Phosphohistidine phosphatase minibinder: what each substitution does at the interface

The starting design here is an 85-residue minibinder made of three helices. Helices 1 and 3 lie against the target and helix 2 sits behind them, away from the interface. The target is phosphohistidine phosphatase from Gammaproteobacteria, an enzyme that removes phosphate from phosphorylated histidine; the sequence shown may be one domain of it. Everything below, structures and outcomes alike, is computed by a model and not measured at the bench, so whether any of these designs really binds is unknown.

Target sequence: MTLKSLLLIRHAKSSWKDPSLTDLQRPLKKRGIRNAREMAERIGELKLEIQKIISSPARRAVQTLDEMADATGFGQDSVQIMPELYSFDYDDVIVSLKTLDDLWQSVAMVGHNPAITDAVNFLALEHIGNIPTCGIALLELDIDHWTDLRAGCARLQHYDFPKNDPHSDD
Starting design: MSIERFEKYLNKIGKRIEKYELDFSEEIEEKVEKKFNKLLELLKIIKKTDDEEIKLKFWEILEALMEILEDFEEEIEKEKEEEEQ

Co-folded model of the target and the binder:
């Protein structure tokens, strides 16, 4: 039996400065970029061997991955954009995760709240109130196949998020 | 997808607003009030029609409001730390 792992990432802090943009088009704010780079260093220190990264198509999610690439090694060859992950409902996230290739033992995902928070609570039977932007949750999954994802199949191995930044402005 | 889930999160965000509303600046209060009122409007529409575009808009505004409250909570924590020094 081989354990799978899942690193759930909420996208970094986004900007509301341009009201003409659709929600899909909203970019990161300067603080969000800084937080993504900081969290990427912390992810790199975990020495994870992530085989596949899946992401919402939202600009703020893709930008989060772009800013994390150098420190984490999350290369473009490993990133797959999945339209289904532009969802705020954790049921959609679980359904999408069940479609993953079983050869991928270790996967990272970038998505949105409340779906990310709810997915962590569902899978690991946790009671986290709100995962902050650029927060990360590493789950160790007691499953052989992604289709076996179910309530309580995971243990929350690591949970972290950016600390306050007094100079966070856009 | 059930109406109860939309109502659950509206109630949760409402409780977070109540926790801090006496401490809001005028700017934050206006931003919070505008977005919360929009959520109420959208929920009324969701109860009448099963429109996926309106449901998506509800979640988008909820996420935006969560980000505003997160920023405010960070400011309050920073102020407490400065007072202790």
């Amino acid at each position: 039996m081989t354990l799978k792992s899942l690193l759930l990432i909420r996208h970094a802090k986004s900007s509301w400065k341009d009201p003409s943009l659709t929600d899909l088009q909203r970019p990161l704010k300067k603080r969000g970029i800084r937080n993504a780079r900081e969290m990427a260093e912390r992810i790199g220190e975990l020495k994870l061997e992530i085989q596949k990264i899946i992401s919402s198509p939202a600009r703020r999610a893709v930008q989060t991955l772009d800013e994390m690439a150098d420190a984490t090694g999350f290369g473009q060859d490993s990133v797959q954009i999945m339209p289904e992950l532009y969802s705020f409902d954790y049921d959609d996230v679980i359904v999408s995760l069940k479609t993953l290739d079983d050869l991928w033992q270790s996967v990272a995902m970038v998505g949105h709240n409340p779906a990310i928070t709810d997915a962590v609570n569902f899978l690991a039977l946790e009671h986290i109130g709100n995962i902050p932007t650029c927060g990360i949750a590493l789950l160790e999954l007691d499953i052989d196949h992604w289709t076996d994802l179910r309530a309580g199949c995971a243990r929350l191995q690591h949970y972290d998020f950016p600390k306050n930044d007094p100079h966070s402005d856009d | 997808m059930s109406i109860e889930r939309f109502e659950k999160y509206l109630n949760k965000i409402g409780k977070r607003i109540e926790k801090y509303e006496l401490d809001f600046s005028e700017e934050i209060e206006e931003k919070v009030e505008k977005k919360f009122n929009k959520l109420l409007e959208l929920l009324k529409i969701i109860k009448k029609t099963d429109d996926e575009e309106i449901k998506l808009k509800f979640w988008e505004i909820l996420e935006a409001l969560m980000e505003i409250l997160e920023d405010f909570e960070e400011e309050i924590e920073k102020e407490k730390e400065e007072e202790e020094q």

In the starting model, helix 3 brings a row of acids to a basic patch on the target. Binder Glu63 pairs with target Arg60, Glu70 with Arg10 and Lys13, Asp71 with Lys13 and Arg31, and Glu74 with Arg31. Beside that row, binder Leu56 and Trp59 rest against target Phe88, and Trp59 also touches Pro114. Helix 1 adds Arg5, which forms salt bridges with target Asp89 and Asp91, and Tyr9, which sits against Pro114 and hydrogen-bonds to Asp118. Each design below is compared with the running best, which at first is this one.

The first design carries Glu60Ala, on helix 3. Per the model, Glu60Ala probably does not alter affinity for the target. Glu60 touches target Phe88 and hydrogen-bonds to Tyr86, but it also sits close to Asp23, another acid. Ala60 keeps only a contact with Asp23. A plausible reading is that losing the hydrogen bond is offset by removing the like-charge clash. The running best stays as it was.

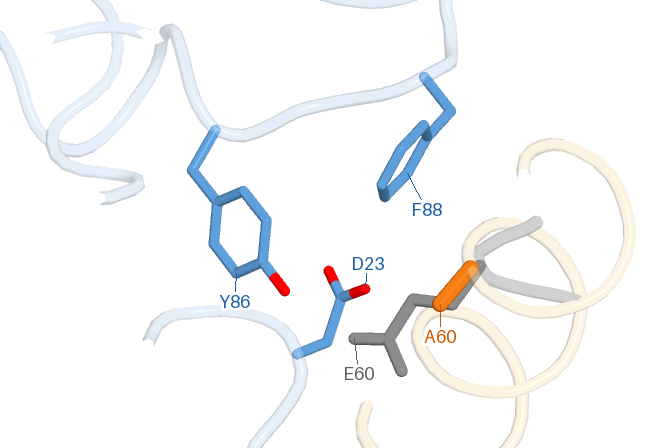
Close-up of Glu60Ala with target residues Asp23, Tyr86 and Phe88; the old side chain is gray, the new one orange and the target blue. Each close-up shows one of several predicted models, with close polar atoms joined by dashes; some don't hold up in repeat predictions, and the text doesn't count them.

Next comes Lys12His/Glu67Gln, one change on helix 1 and one on helix 3. Following Lys12His/Glu67Gln, predicted binding to the target is reduced. Lys12 only grazes target Gly129. Glu67 does more: its side chain reaches Ser14, its backbone hydrogen-bonds to Lys13, and it rests against Lys13 and Thr133. The model finds no reliable placement for the variant, so its new contacts can't be read. Gln67 lacks the negative charge that suits a lysine neighbor, which may matter, but the pair is not separated. Neither change is kept.

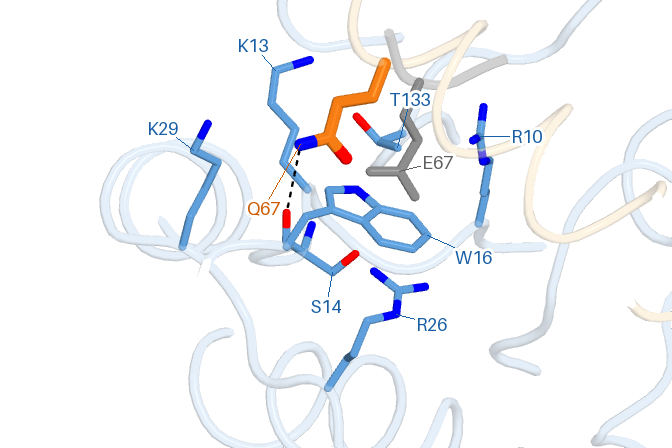
Close-up of Glu67Gln with target residues Arg10, Lys13, Ser14, Trp16, Arg26, Lys29 and Thr133.

Arg16Trp is a single substitution on helix 1. Versus the running best, Arg16Trp is predicted to bind better. Arg16 makes only a glancing contact with target Asn130, whereas Trp16 rests firmly against it. The larger aromatic surface probably helps. Binder Leu62 also picks up a contact with Pro114. Trp16 is carried forward, and should not be confused with the target's own Trp16.

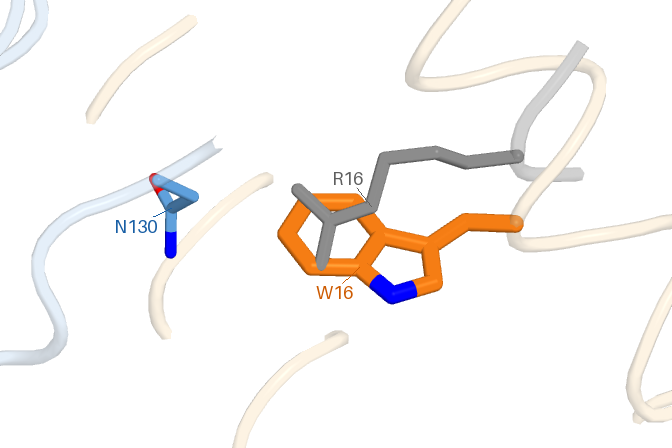
Close-up of Arg16Trp with target residue Asn130.

Glu63Trp/Ala64Val changes two neighbors on helix 3. Put simply, Glu63Trp/Ala64Val makes this binder stick to the target far less tightly, by the model's estimate. Glu63 hydrogen-bonds to target His11, forms a salt bridge with Arg60 and touches Phe88 and His112; Ala64 sits against the target's Trp16. With both replaced, the predicted placement is no longer trustworthy. Tryptophan cannot supply the charge that pairs with Arg60, a likely part of the problem, though the bulkier Val64 could share the blame. The running best is unchanged.

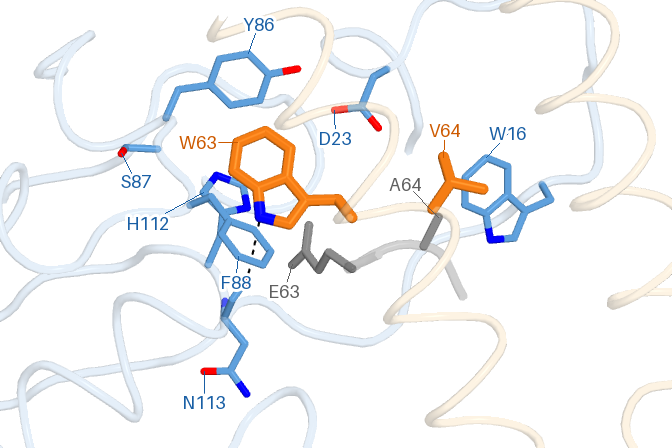
Close-up of Glu63Trp/Ala64Val with target residues Trp16, Asp23, Tyr86, Ser87, Phe88, His112 and Asn113.

Tyr9His/Ala64Ile/Glu79Tyr spreads three substitutions over helices 1 and 3. Under Tyr9His/Ala64Ile/Glu79Tyr, predicted affinity for the target goes down sharply. Tyr9 rests against target Pro114 and Asp118 and hydrogen-bonds to Asp118, Ala64 touches the target's Trp16, and Glu79 has no steady contact. Again the variant has no dependable pose, so the contacts cannot say which change does the harm. None of the three is kept.

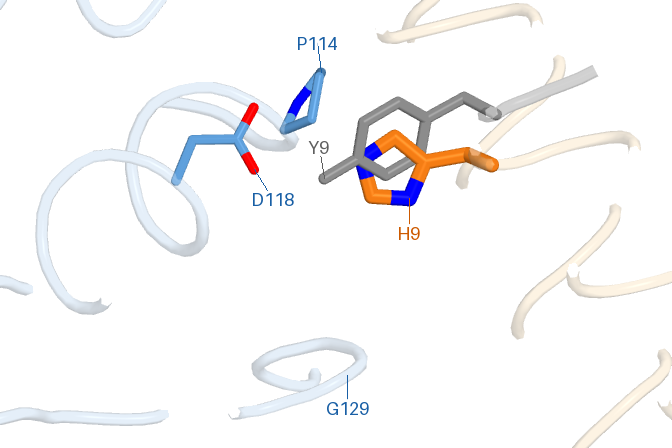
Close-up of Tyr9His with target residues Pro114, Asp118 and Gly129.

Tyr9His/Glu18Lys puts both of its changes on helix 1. Per the model, Tyr9His/Glu18Lys probably boosts affinity for the target. His9 still sits against target Pro114 and still hydrogen-bonds to Asp118, so a smaller polar ring can do the tyrosine's job. Residue 18 has no steady target contact as either Glu or Lys, so the contacts don't explain the gain. The result does suggest that His9 alone is not what sinks the previous design. Both changes join the running best.

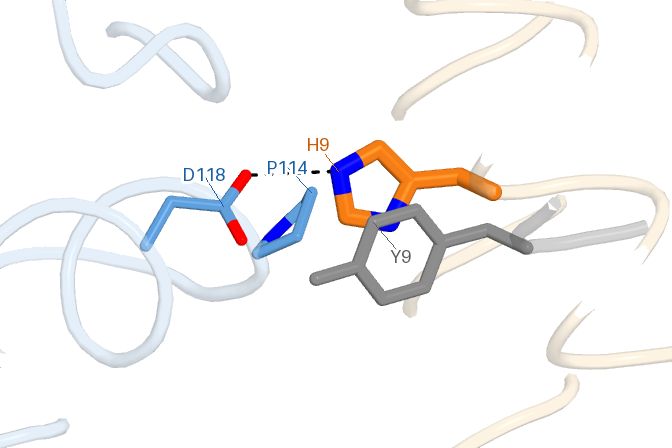
Close-up of Tyr9His with target residues Pro114 and Asp118.

Trp59Tyr, on helix 3, stands alone. Following Trp59Tyr, predicted binding to the target is greatly reduced. Trp59 rests against target Phe88 and Pro114, and with Tyr59 the model loses its confident placement. Tyrosine is aromatic too, but smaller, so it probably fills this greasy spot less well. Trp59 stays.

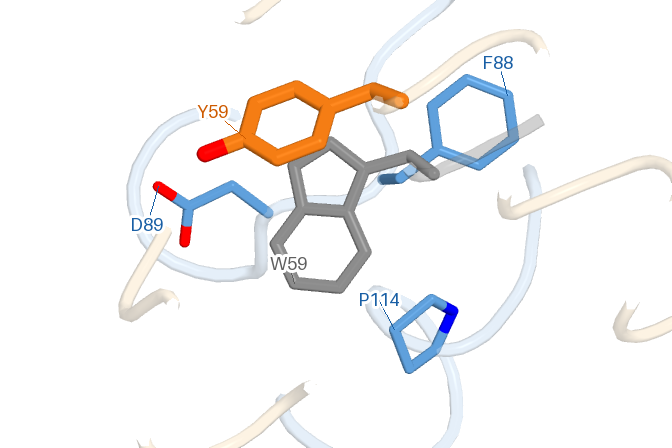
Close-up of Trp59Tyr, the variant laid onto the earlier design's pose, with target residues Phe88, Asp89 and Pro114.

Met1Gln/Glu67Arg/Glu81Ile touches the N-terminal loop and two places on helix 3. Versus the running best, Met1Gln/Glu67Arg/Glu81Ile is predicted to bind far worse. Met1 sits against target Asp89, and Glu81 has no steady contact. Glu67 now forms a salt bridge with Lys13 and hydrogen-bonds to Ser14. Arg67 would set positive charge beside Lys13, a probable source of trouble, although the three changes are not tested apart and the variant's pose is unreliable. All three are dropped.

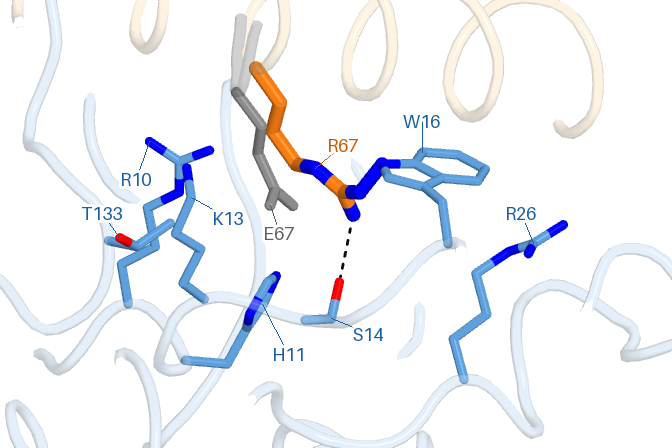
Close-up of Glu67Arg with target residues Arg10, His11, Lys13, Ser14, Trp16, Arg26 and Thr133.

Asp71Pro is a single substitution on helix 3. Put simply, Asp71Pro makes this binder stick to the target much less tightly, as predicted. Asp71 forms salt bridges with target Lys13 and Arg31; Pro71 touches Pro166 instead. Nearby, Glu63 loses its bridge to Arg10 and Glu74 its bridge to Arg31, while Glu70 and Glu74 gain hydrogen bonds to the backbone of Thr133 and Asn164. Those gains apparently don't make up for the lost charge pairing. Asp71 stays.

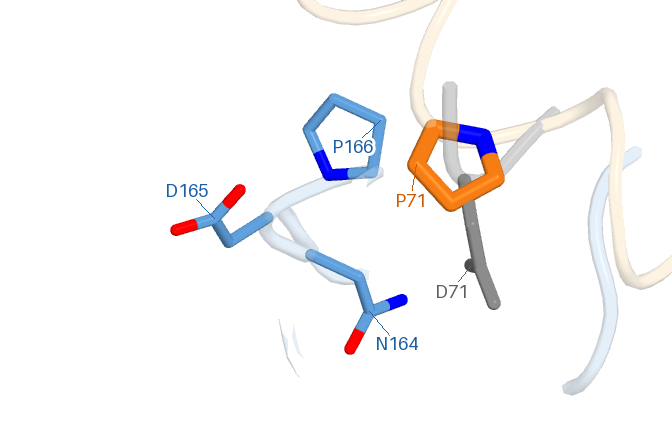
Close-up of Asp71Pro, the old binder laid onto the new pose, with target residues Asn164, Asp165 and Pro166.

Leu40Glu sits on helix 2, away from the target. Under Leu40Glu, predicted affinity for the target goes up. Neither side chain has a steady target contact. Elsewhere, Lys12 now rests against target Gly129 and Glu63 gains a salt bridge with Arg26, but Glu63 also comes close to Asp23, Leu56 loses Tyr86, and Glu60 loses both Tyr86 and Phe88. With gains and losses this mixed, the contacts don't settle the cause. Glu40 is carried forward.

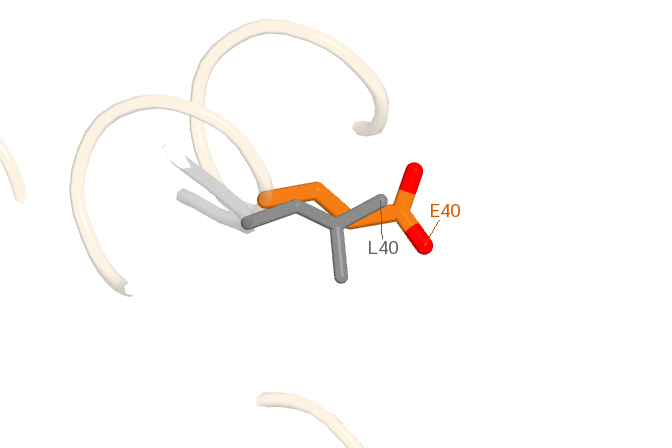
Close-up of Leu40Glu, with no target residue close enough to be drawn.

Ser2Lys/Met66Ser pairs a loop position with one on helix 3. Per the model, Ser2Lys/Met66Ser probably boosts affinity for the target. Lys2 has no steady target contact, and Met66, which merely brushes target Asn113, Pro114 and Asn130, gives way to a serine that touches nothing steadily. Meanwhile binder Lys8 gains a salt bridge with Asp118, which may contribute, and Glu74 gains a hydrogen bond to the backbone of Asn164. The two substitutions are not separated. Both are kept.

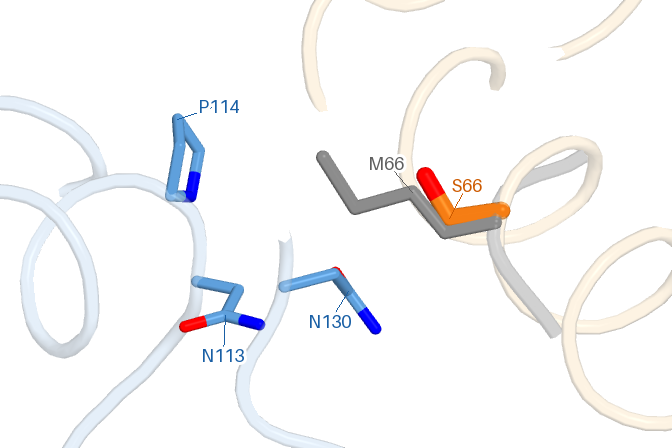
Close-up of Met66Ser with target residues Asn113, Pro114 and Asn130.

Glu29Ser/Glu75Lys/Glu83Lys alters one residue on helix 2 and two on helix 3. Following Glu29Ser/Glu75Lys/Glu83Lys, predicted binding to the target is enhanced. None of the three positions has a steady target contact before or after, so the interface offers no explanation. All three join the running best.

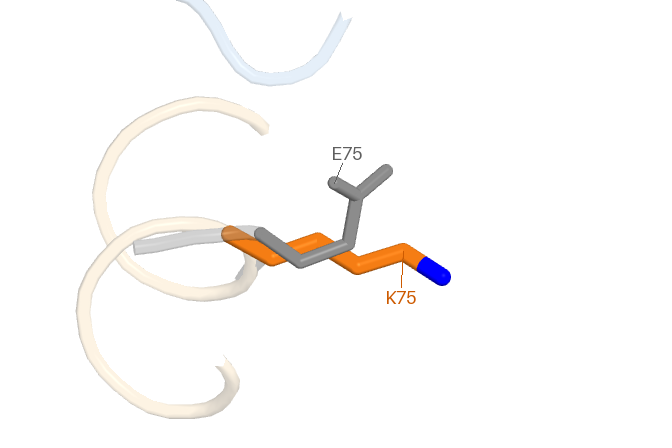
Close-up of Glu75Lys, with no target residue close enough to be drawn.

Trp59Tyr/Leu62His/Glu79Tyr returns to helix 3. Versus the running best, Trp59Tyr/Leu62His/Glu79Tyr is predicted to bind far worse. Trp59 sits against target Phe88 and Pro114, and Leu62 also touches Pro114; Glu79 makes no steady contact. The variant's placement is too uncertain to read. Tyr59 does similar damage on its own, so it is a likely contributor, but the effects of His62 and Tyr79 remain open. Nothing is carried forward.

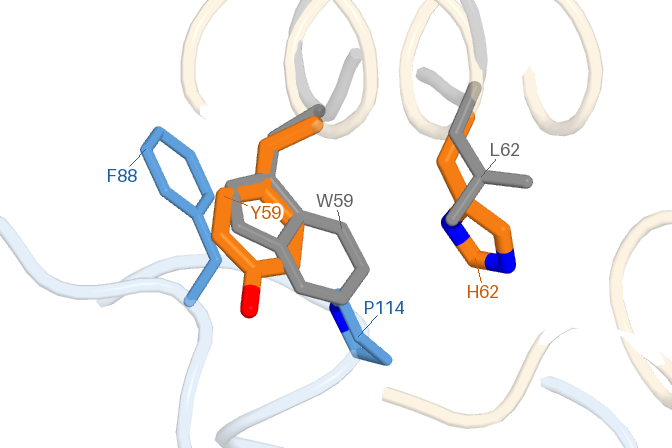
Close-up of Trp59Tyr/Leu62His with target residues Phe88 and Pro114.

Glu60Lys/Asp71Trp also lies on helix 3. Put simply, Glu60Lys/Asp71Trp makes this binder stick to the target much less tightly, according to the model. Lys60 keeps its contact with target Asp23 and ends the like-charge clash there, but loses the contact with the target's Trp16. Trp71 only skims Arg31, where Asp71 bridges both Lys13 and Arg31. Glu67 gains a bridge to Arg10, while Lys8 loses its bridge to Asp118. As with Pro71, the missing acid is the likelier cause, though Lys60 isn't tested alone. The running best stands.

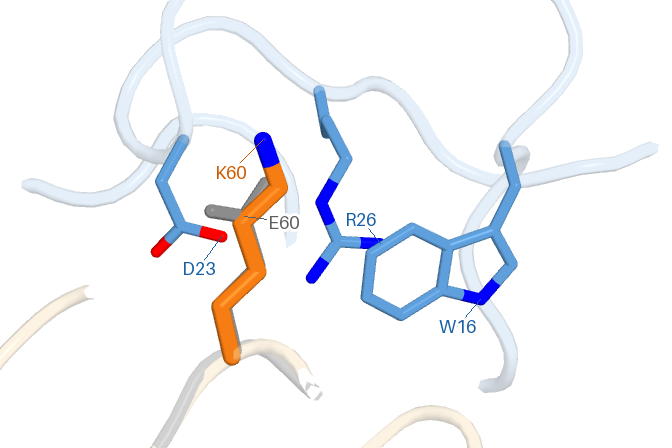
Close-up of Glu60Lys with target residues Trp16, Asp23 and Arg26.

Leu22Asp/Ala64Ile combines a helix 1 position with one on helix 3. Under Leu22Asp/Ala64Ile, predicted affinity for the target goes down. Residue 22 has no steady target contact in either form, and Ile64 still rests against the target's Trp16, as Ala64 does. The contacts therefore don't explain the loss, and the two changes can't be told apart. Neither is kept.

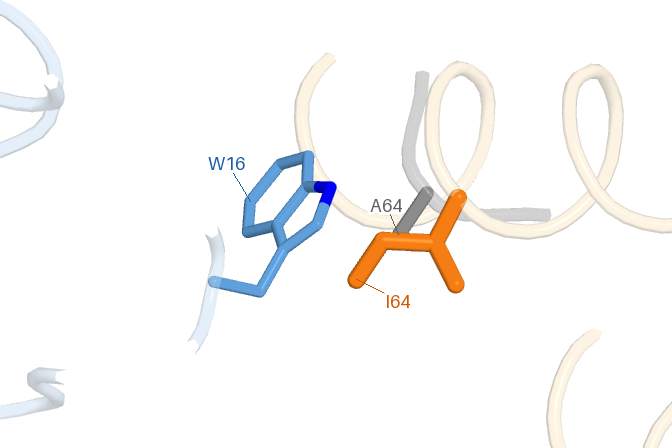
Close-up of Ala64Ile with target residue Trp16.

The overall best is therefore the design that took on Glu29Ser/Glu75Lys/Glu83Lys, on top of Arg16Trp, Tyr9His/Glu18Lys, Leu40Glu and Ser2Lys/Met66Ser. It is predicted to bind far better than the starting design, with a confidently modelled interface.

Final design: MKIERFEKHLNKIGKWIKKYELDFSEEISEKVEKKFNKLEELLKIIKKTDDEEIKLKFWEILEALSEILEDFEEKIEKEKEEKEQ

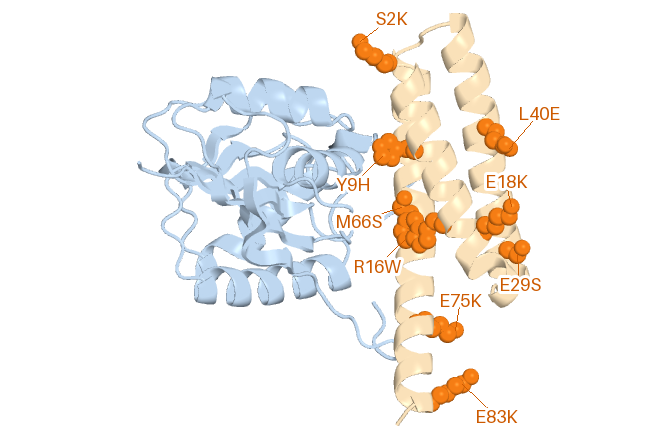
The whole final complex, target pale blue and binder pale orange, with the side chains that differ from the start as orange spheres.

What does this target want from a binder? The predictions favor acids on helix 3 facing its basic patch. Asp71 has the clearest support, since proline alone and tryptophan in a pair both do badly there. Glu63 and Glu67 look valuable too, but their replacements were tested only alongside other changes. Glu70 also bridges Arg10 in the final model, though it was never varied.

Next to that patch, the predictions favor a large aromatic at position 59, against target Phe88 and Pro114; tyrosine is not enough. On helix 1, tryptophan at 16 suits Asn130 better than arginine does, and position 9 wants a ring that can hydrogen-bond to Asp118, with histidine serving well. Basic residues suit the target's acidic spots: Arg5 meets Asp89 and Asp91, and Lys8 meets Asp118, though neither was varied.

The things to avoid are losing the acid at 71 and shrinking Trp59. Be wary of bulk at 64, where valine and isoleucine appear only in designs that fare worse, always with other changes. Position 60 is more forgiving, since alanine costs nothing noticeable. Finally, don't ignore positions away from the interface: several substitutions there accompany predicted gains that the contacts cannot explain.